Interviewer: A methionine sits on a strand of the target that is open to pairing with a binder. The target is a DUF3224 domain-containing protein from Betaproteobacteria, possibly one domain of it, and the binder is a 72-residue minibinder.

Target: MMTQATGAFSVSMTPTTPDADASPPSLLPQQLGRLQLLKYYSGDLQATGRGQMLTATTEVEGSAGYVAIEHVEGSLHGKRGSFVLQHSGTMARGQPQLSITIVPDSGTGDLFGISGRCQIVLQDGGHSYVLDYELHG

Starting binder: MRRRRFEFVFEVPLKSGNILEIILNQQSVLAIVRRFLDERGFTEYTLSQSMELAGDHVRFHIVVDAEEPEDR

Predicted starting complex, target first:
Amino acid sequence: MMTQATGAFSVSMTPTTPDADASPPSLLPQQLGRLQLLKYYSGDLQATGRGQMLTATTEVEGSAGYVAIEHVEGSLHGKRGSFVLQHSGTMARGQPQLSITIVPDSGTGDLFGISGRCQIVLQDGGHSYVLDYELHG
Amino acid sequence: MRRRRFEFVFEVPLKSGNILEIILNQQSVLAIVRRFLDERGFTEYTLSQSMELAGDHVRFHIVVDAEEPEDR
């Protein structure tokens, strides 16, 4: 039985300290990036998300991709614990596609057994999440 | 060795909810900052940045610590 949680979030992204791990020279039409992700969730999910992003941009305006792993810790509908989200996103000449799912068996505490998926919605001048989840005991 | 510190803040509207729009805008913002530095002769610098989603805008905060251009 799927349960839906909604709310708002803020996100900060900071590039990983620049050093010798710049983009490989063989990736001429694109730039690679690494970023630290910090999110604060409010609403039905009251939590902090911390993770890492890997990104790629290309020479075509409006086209890019990313993957991320984000550890979320806090409370979900009053149940305390943590879980991990994995992100896969693309933008093709301005057209976005995004998949965010809960990593299998990543739930802890009262969130043990959580599974589901998350969507990002732009509405009322802000960004909202919609998390569809189940708890399997 | 003389050093300069620059701070830049950009607020850029977003059209979609995809986090990649922020990354794409980051490239444009960085290009502006790099052009600013290049036009003033700065070639040795470190750059740190953060990006914060605020409503339907992203705020870029960029800090540059640079060595003053060398004499001719």

How do they meet?

Designer: That methionine is the target's Met13. The binder's second strand forms backbone hydrogen bonds with it and Val11, while the binder's first helix lies across the target's Met53, Tyr66 and Met91. Every effect I describe rests on how a structure prediction model rates the interface, so structures and outcomes are computed, not measured. Each round modifies the template, the best design so far.

Interviewer: What does Met51 to Ile do in the binder's second strand?

Designer: Predicted binding is unchanged. Isoleucine keeps the backbone hydrogen bond and packing with the target's Met13, but the shorter side chain no longer reaches Pro15. The starting design remains the template.

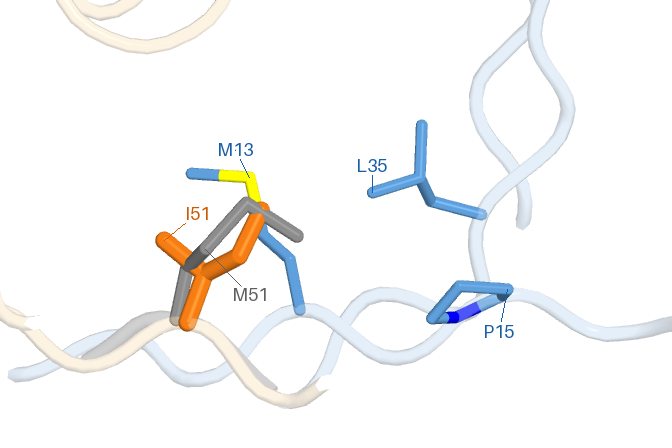
Met51 to Ile beside the target's Met13, Pro15 and Leu35, with the old side chain gray, the new one orange and target residues blue. Only one of the repeated predictions is pictured each time, with dashes for its possible hydrogen bonds; the text counts only contacts that most of the models share.

Interviewer: And Tyr45 to Trp, in the same strand?

Designer: The modelled interaction stays about the same. Tyrosine has no steady target contact, and the larger ring only grazes the target from Ala20 to Ser23, probably burying too little surface to matter.

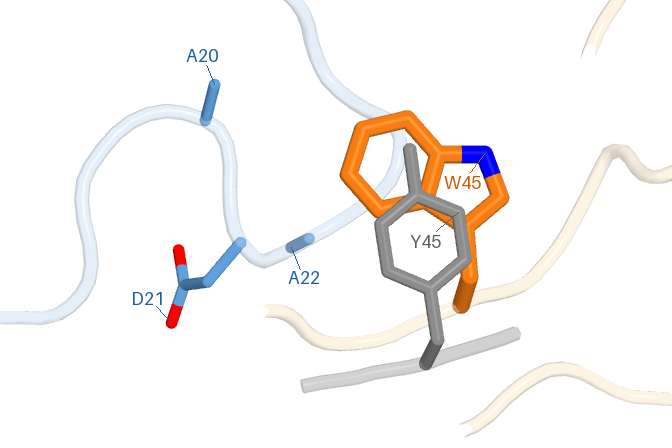
Tyr45 to Trp near the target's Ala20, Asp21 and Ala22.

Interviewer: What about Asn18 to Gly with Leu20 to Pro, where a loop enters the first helix?

Designer: The pair leaves predicted binding unchanged. Glycine gives up asparagine's packing against the target's Met91 and Pro96. Proline keeps leucine's contacts with Tyr66, Thr90 and Met91 but loses Ala64, Gly65 and Gly89. Proline often fits a helix's first turn, which may explain the tolerance.

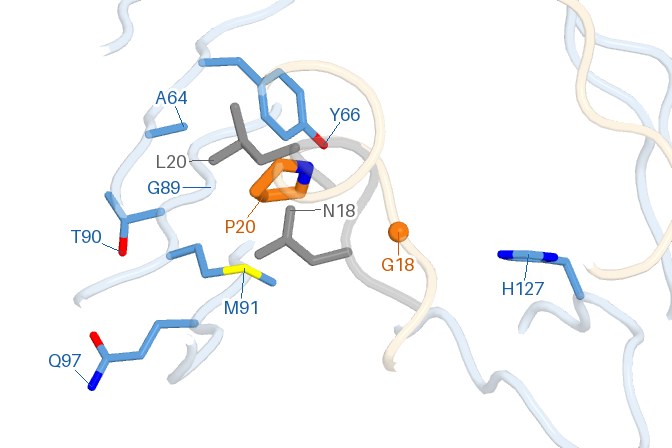
Asn18 to Gly and Leu20 to Pro, with target residues including Tyr66, Thr90 and Met91.

Interviewer: How does Ser16 to His fare in that loop?

Designer: Expected affinity holds steady. Serine skims the target's Met91, Leu122 and His127, while histidine skims Gly94 and Leu122. Neither side chain settles against the surface.

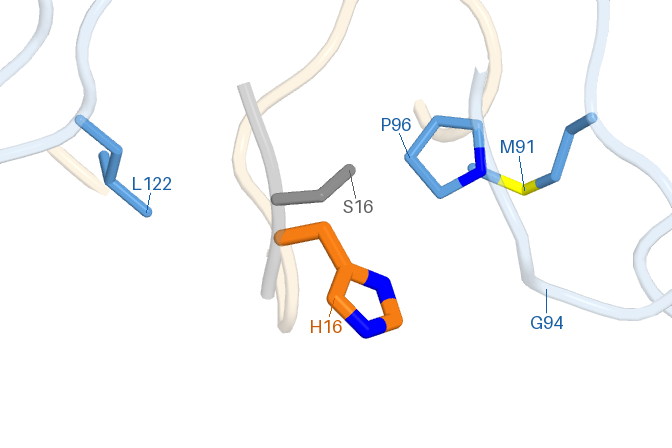
Ser16 to His near the target's Met91, Gly94, Pro96 and Leu122.

Interviewer: Take Leu20 to Ala in the helix, with Gln49 to Val in the second strand.

Designer: Predicted binding is unchanged. Alanine retains only the target's Thr90 from leucine's broad patch, and valine loosens glutamine's contact with Pro15. Meanwhile, the binder's Asn18 gains a hydrogen bond to the target's Gln97 backbone, so gains and losses may cancel.

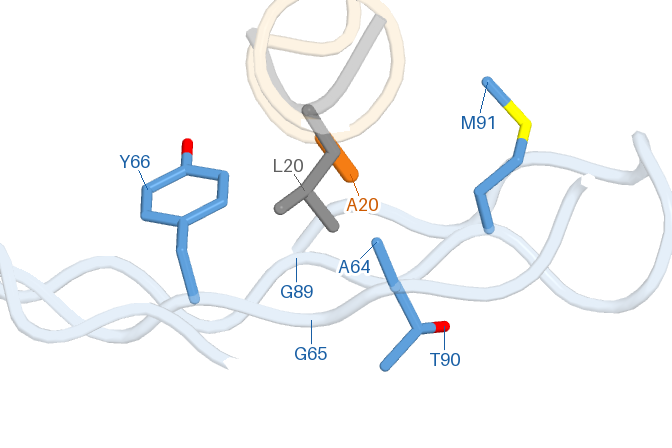
Leu20 to Ala beside the target's Ala64, Tyr66, Thr90 and Met91.

Interviewer: What comes of Met51 to Phe with Asp56 to Trp, in the loop after that strand?

Designer: This combination is predicted to weaken binding. Methionine packs against the target's Met13 and Pro15, and aspartate brushes Gly125, but the variant cannot be placed reliably, so its contacts are unknown. A rigid ring might crowd the strand pairing, though either substitution could be responsible.

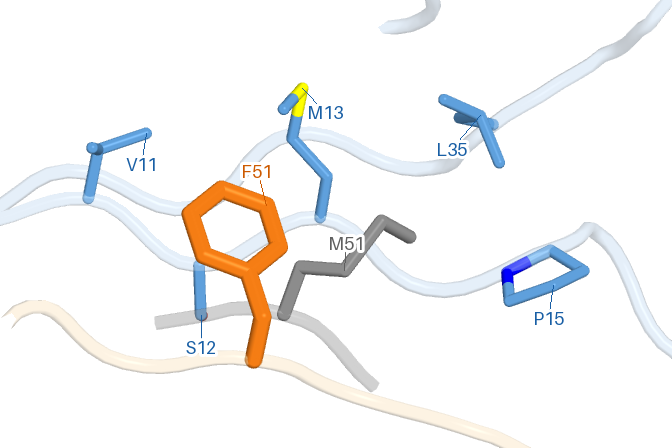
Met51 to Phe with the target's Val11, Ser12, Met13, Pro15 and Leu35.

Interviewer: And Lys15 to Asp, in the loop before the helix?

Designer: The modelled interaction is essentially unaltered. Both residues make only glancing contact with the target's Leu122, and reversing the charge seems to matter little without a charged partner.

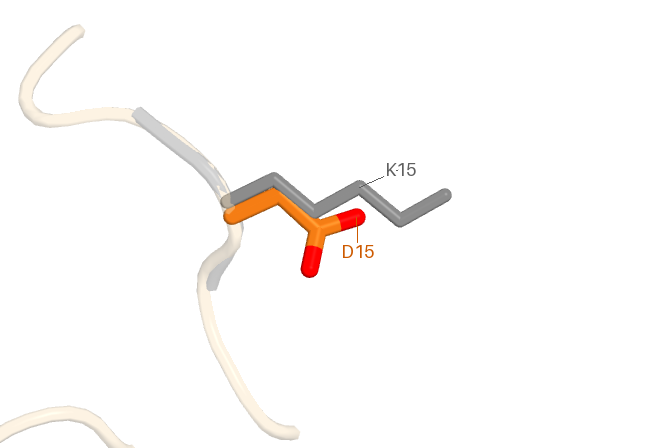
Lys15 to Asp, with no target residue close enough to be drawn.

Interviewer: What does Met51 to Val do?

Designer: The variant is predicted to bind more weakly. Its placement is uncertain, so I cannot say what becomes of methionine's contacts with the target's Met13 and Pro15. Since isoleucine is tolerated, branching alone is an unlikely cause. Valine may simply be too short to cover Met13.

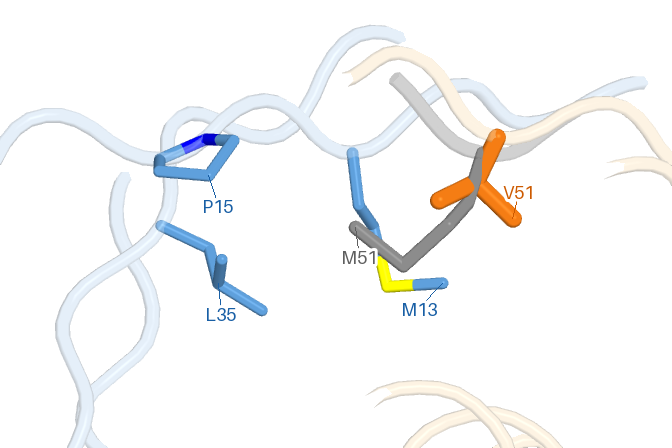
Met51 to Val beside the target's Met13, Pro15 and Leu35.

Interviewer: And Leu53 to Ala, further along the strand?

Designer: Predicted binding is unchanged. Alanine loses leucine's packing against the target's Val11 and His127 but keeps the backbone hydrogen bond with Val11. This suggests that strand pairing matters more here than the side chain.

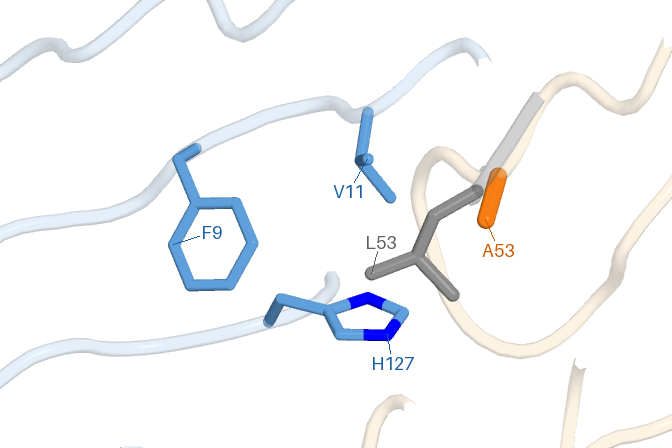
Leu53 to Ala near the target's Phe9, Val11 and His127.

Interviewer: What about the loop pair Leu14 to Val and Lys15 to Glu?

Designer: Expected affinity stays level. Before and after, position 14 just grazes the target's His127 and position 15 its Leu122, so there is little to lose. The template is still the starting design.

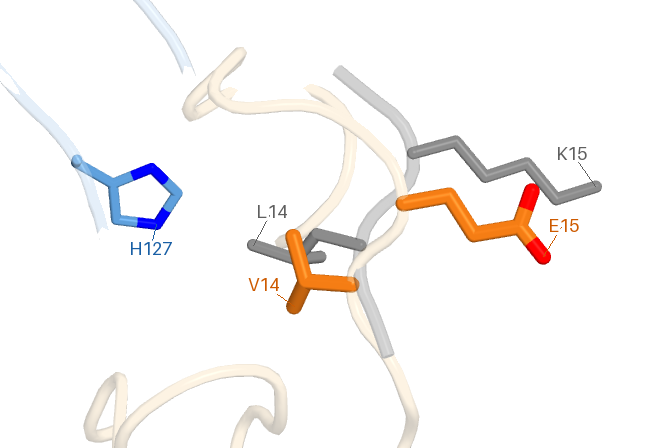
Leu14 to Val and Lys15 to Glu near the target's His127.

Interviewer: How about Ile19 to Pro at the start of the helix, with Asp56 to Thr?

Designer: Together they are predicted to strengthen binding, and this design becomes the template. Isoleucine lies against the target's Met13, Met53 and Tyr66, whereas proline keeps Tyr66 and picks up Leu98. Threonine packs against Leu122, where aspartate only brushed Gly125. Proline may steady the helix start, and uncharged threonine may better suit a leucine neighbour, but their contributions cannot be separated.

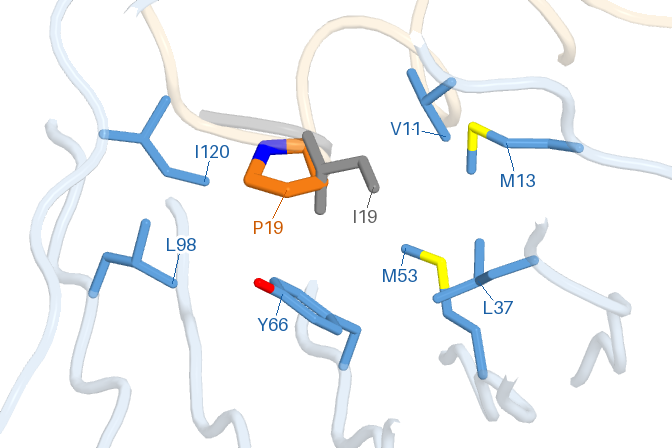
Ile19 to Pro among target residues including Met13, Met53, Tyr66 and Leu98.

Interviewer: What does Met51 to Ile do on this template?

Designer: The modelled interaction gets stronger, so the substitution is carried forward. Isoleucine keeps the hydrogen bond and packing with the target's Met13 while giving up Pro15 and Leu35, and the binder's Thr56 gains contact with the target's Gly125. Isoleucine's preference for strands may help, but the contacts do not clearly explain why it was neutral earlier. A substitution's effect can depend on the rest of the binder.

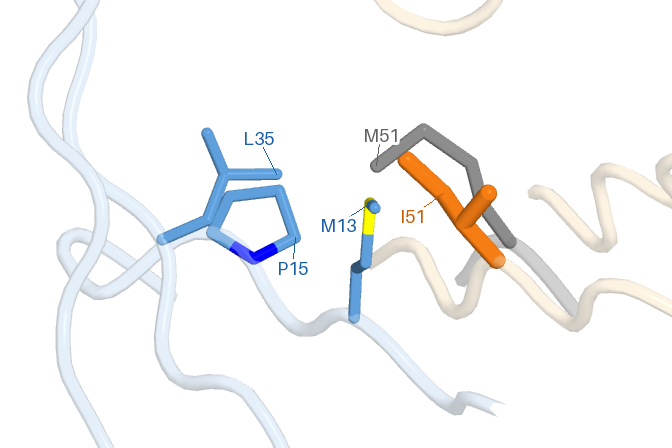
Met51 to Ile beside the target's Met13, Pro15 and Leu35.

Interviewer: And Pro19 to Asp, with Ser48 to Tyr in the second strand?

Designer: Predicted binding is sharply reduced. Aspartate forms a salt bridge with the target's Lys39 and hydrogen bonds to Tyr66 and His87, but loses Leu98 and sits against Met13 and Met53. The binder's Asn18 also loses its packing, and position 48 has no steady contact either way. Burying a charge among hydrophobic side chains may cost more than the new bonds repay, although an effect of the tyrosine cannot be excluded.

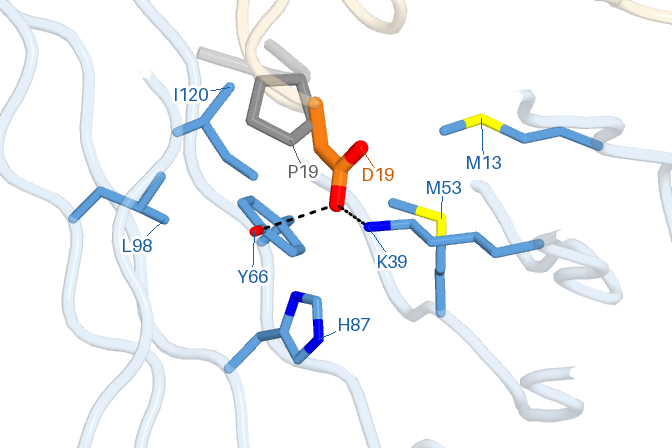
Pro19 to Asp among target residues including Met13, Lys39, Met53, Tyr66 and His87.

Interviewer: What about Val63 to Ile, in the binder's third strand?

Designer: It makes no real difference to predicted binding. Neither residue has steady contact with the target, and small shifts elsewhere, such as the binder's Pro19 reaching the target's Ile120, bring no evident benefit. The template stays.

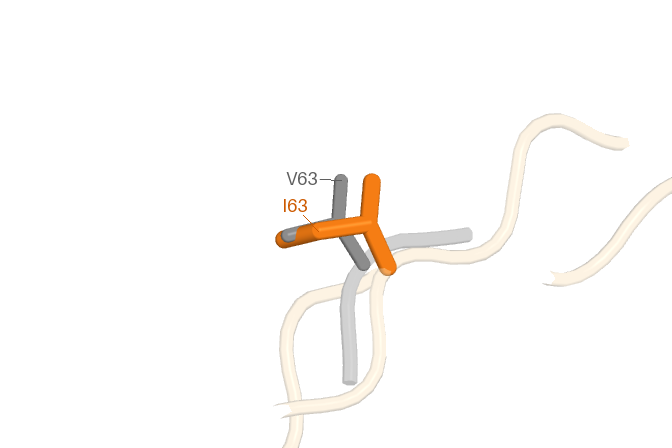
Val63 to Ile, with no target residue close enough to be drawn.

Interviewer: What follows from Ile51 to Met with Thr56 to Tyr?

Designer: The pair is expected to reduce affinity. Methionine regains the target's Pro15 and Leu35, and tyrosine keeps Leu122 while hydrogen bonding to the backbone from Gln123 to Gly125. However, the binder's Gly55 loses its backbone hydrogen bond to the target's His127. Undoing the isoleucine substitution could account for the decline, so tyrosine's role is unclear.

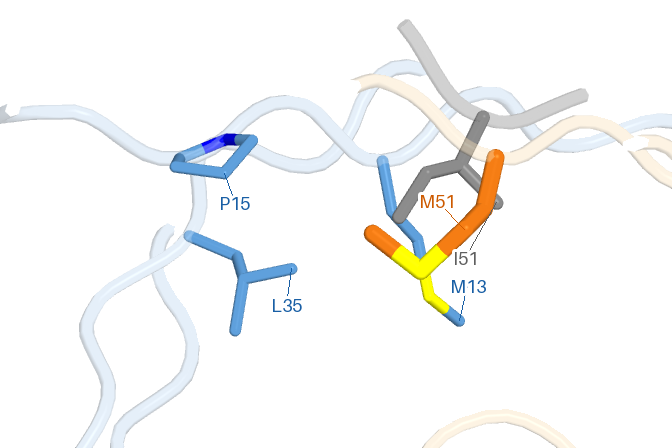
Ile51 to Met beside the target's Met13, Pro15 and Leu35.

Interviewer: And Ser16 to Thr?

Designer: Predicted binding is unchanged. In this template, serine makes a backbone hydrogen bond to the target's His127, while threonine merely skims His127 and Leu122. That bond appears dispensable.

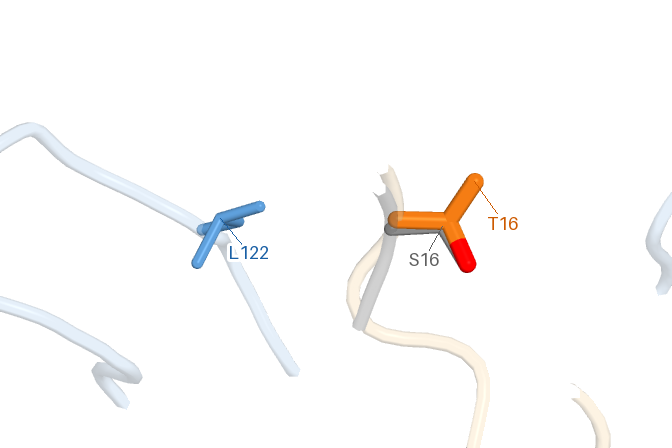
Ser16 to Thr near the target's Leu122.

Interviewer: What does Leu20 to Ala do by itself?

Designer: It is expected to enhance affinity, and it joins the template. Alanine keeps the target's Thr90 and Met91 while releasing Ala64, Gly65 and Tyr66, and the binder's Leu24 gains contact with the target's Ser63. A small, helix-friendly residue may let the helix settle better. The earlier neutral result involved a different template and an accompanying substitution.

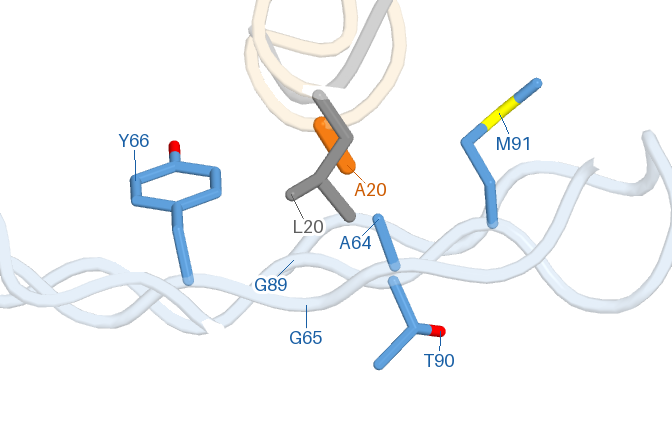
Leu20 to Ala beside the target's Ala64, Gly65, Tyr66, Thr90 and Met91.

Interviewer: And Gly17 to Tyr in the loop, with Leu30 to Trp in the helix?

Designer: The modelled interaction gets much weaker. Tyrosine packs against the target's Phe9, Ile120 and His127, in a region glycine only skims. Tryptophan reaches the target's Ala20, where leucine has no steady contact. Yet the binder's Glu52 and Thr56 lose their packing against the target's Ser12 and Leu122. The added bulk may displace the strand and its following loop, though neither substitution can be singled out.

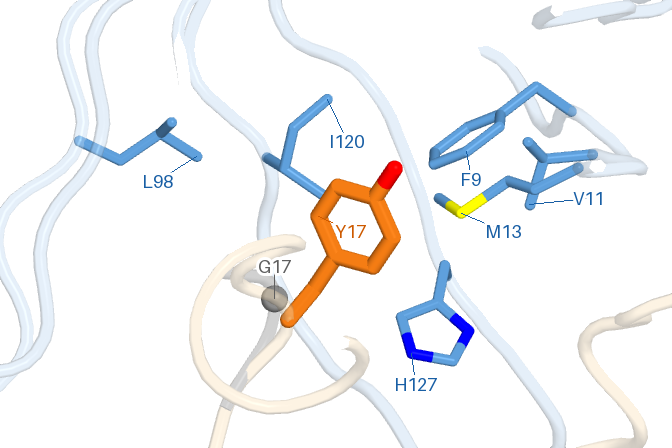
Gly17 to Tyr among target residues including Phe9, Leu98, Ile120 and His127.

Interviewer: Which design comes out best overall?

Designer: It carries Ile19 to Pro, Leu20 to Ala, Met51 to Ile and Asp56 to Thr. It is predicted to bind much more tightly than the starting design, with a confidently modelled interface.

Final binder: MRRRRFEFVFEVPLKSGNPAEIILNQQSVLAIVRRFLDERGFTEYTLSQSIELAGTHVRFHIVVDAEEPEDR

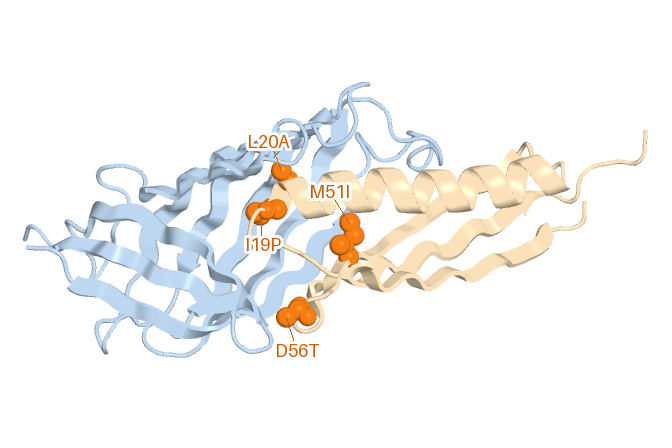
The final complex, with the target pale blue, the binder pale orange and side chains that differ from the start as orange spheres.

Interviewer: What does this target want from a binder?

Designer: The predictions favor a strand that pairs through binder positions 51 and 53 with the target's Met13 and Val11. Position 51 suits a medium-sized hydrophobic side chain, preferably isoleucine, while 53 tolerates alanine. In the helix, they favor compact residues: Pro19 against the target's Tyr66 and Leu98, and Ala20 against Thr90 and Met91. The binder's Ile22, Ile23 and Leu24 supply further hydrophobic packing, and its Asn18 hydrogen bonds to the target's backbone. Small, uncharged Thr56, adopted together with Pro19, rests against the target's Leu122.

They disfavor valine at 51 and, with less certainty because these came in pairs, a charge at 19 and large aromatic rings at 17, 30, 51 or 56. Peripheral positions 14 to 16 make little difference. Overall, the predictions favor a compact fit around the paired strands over added contacts.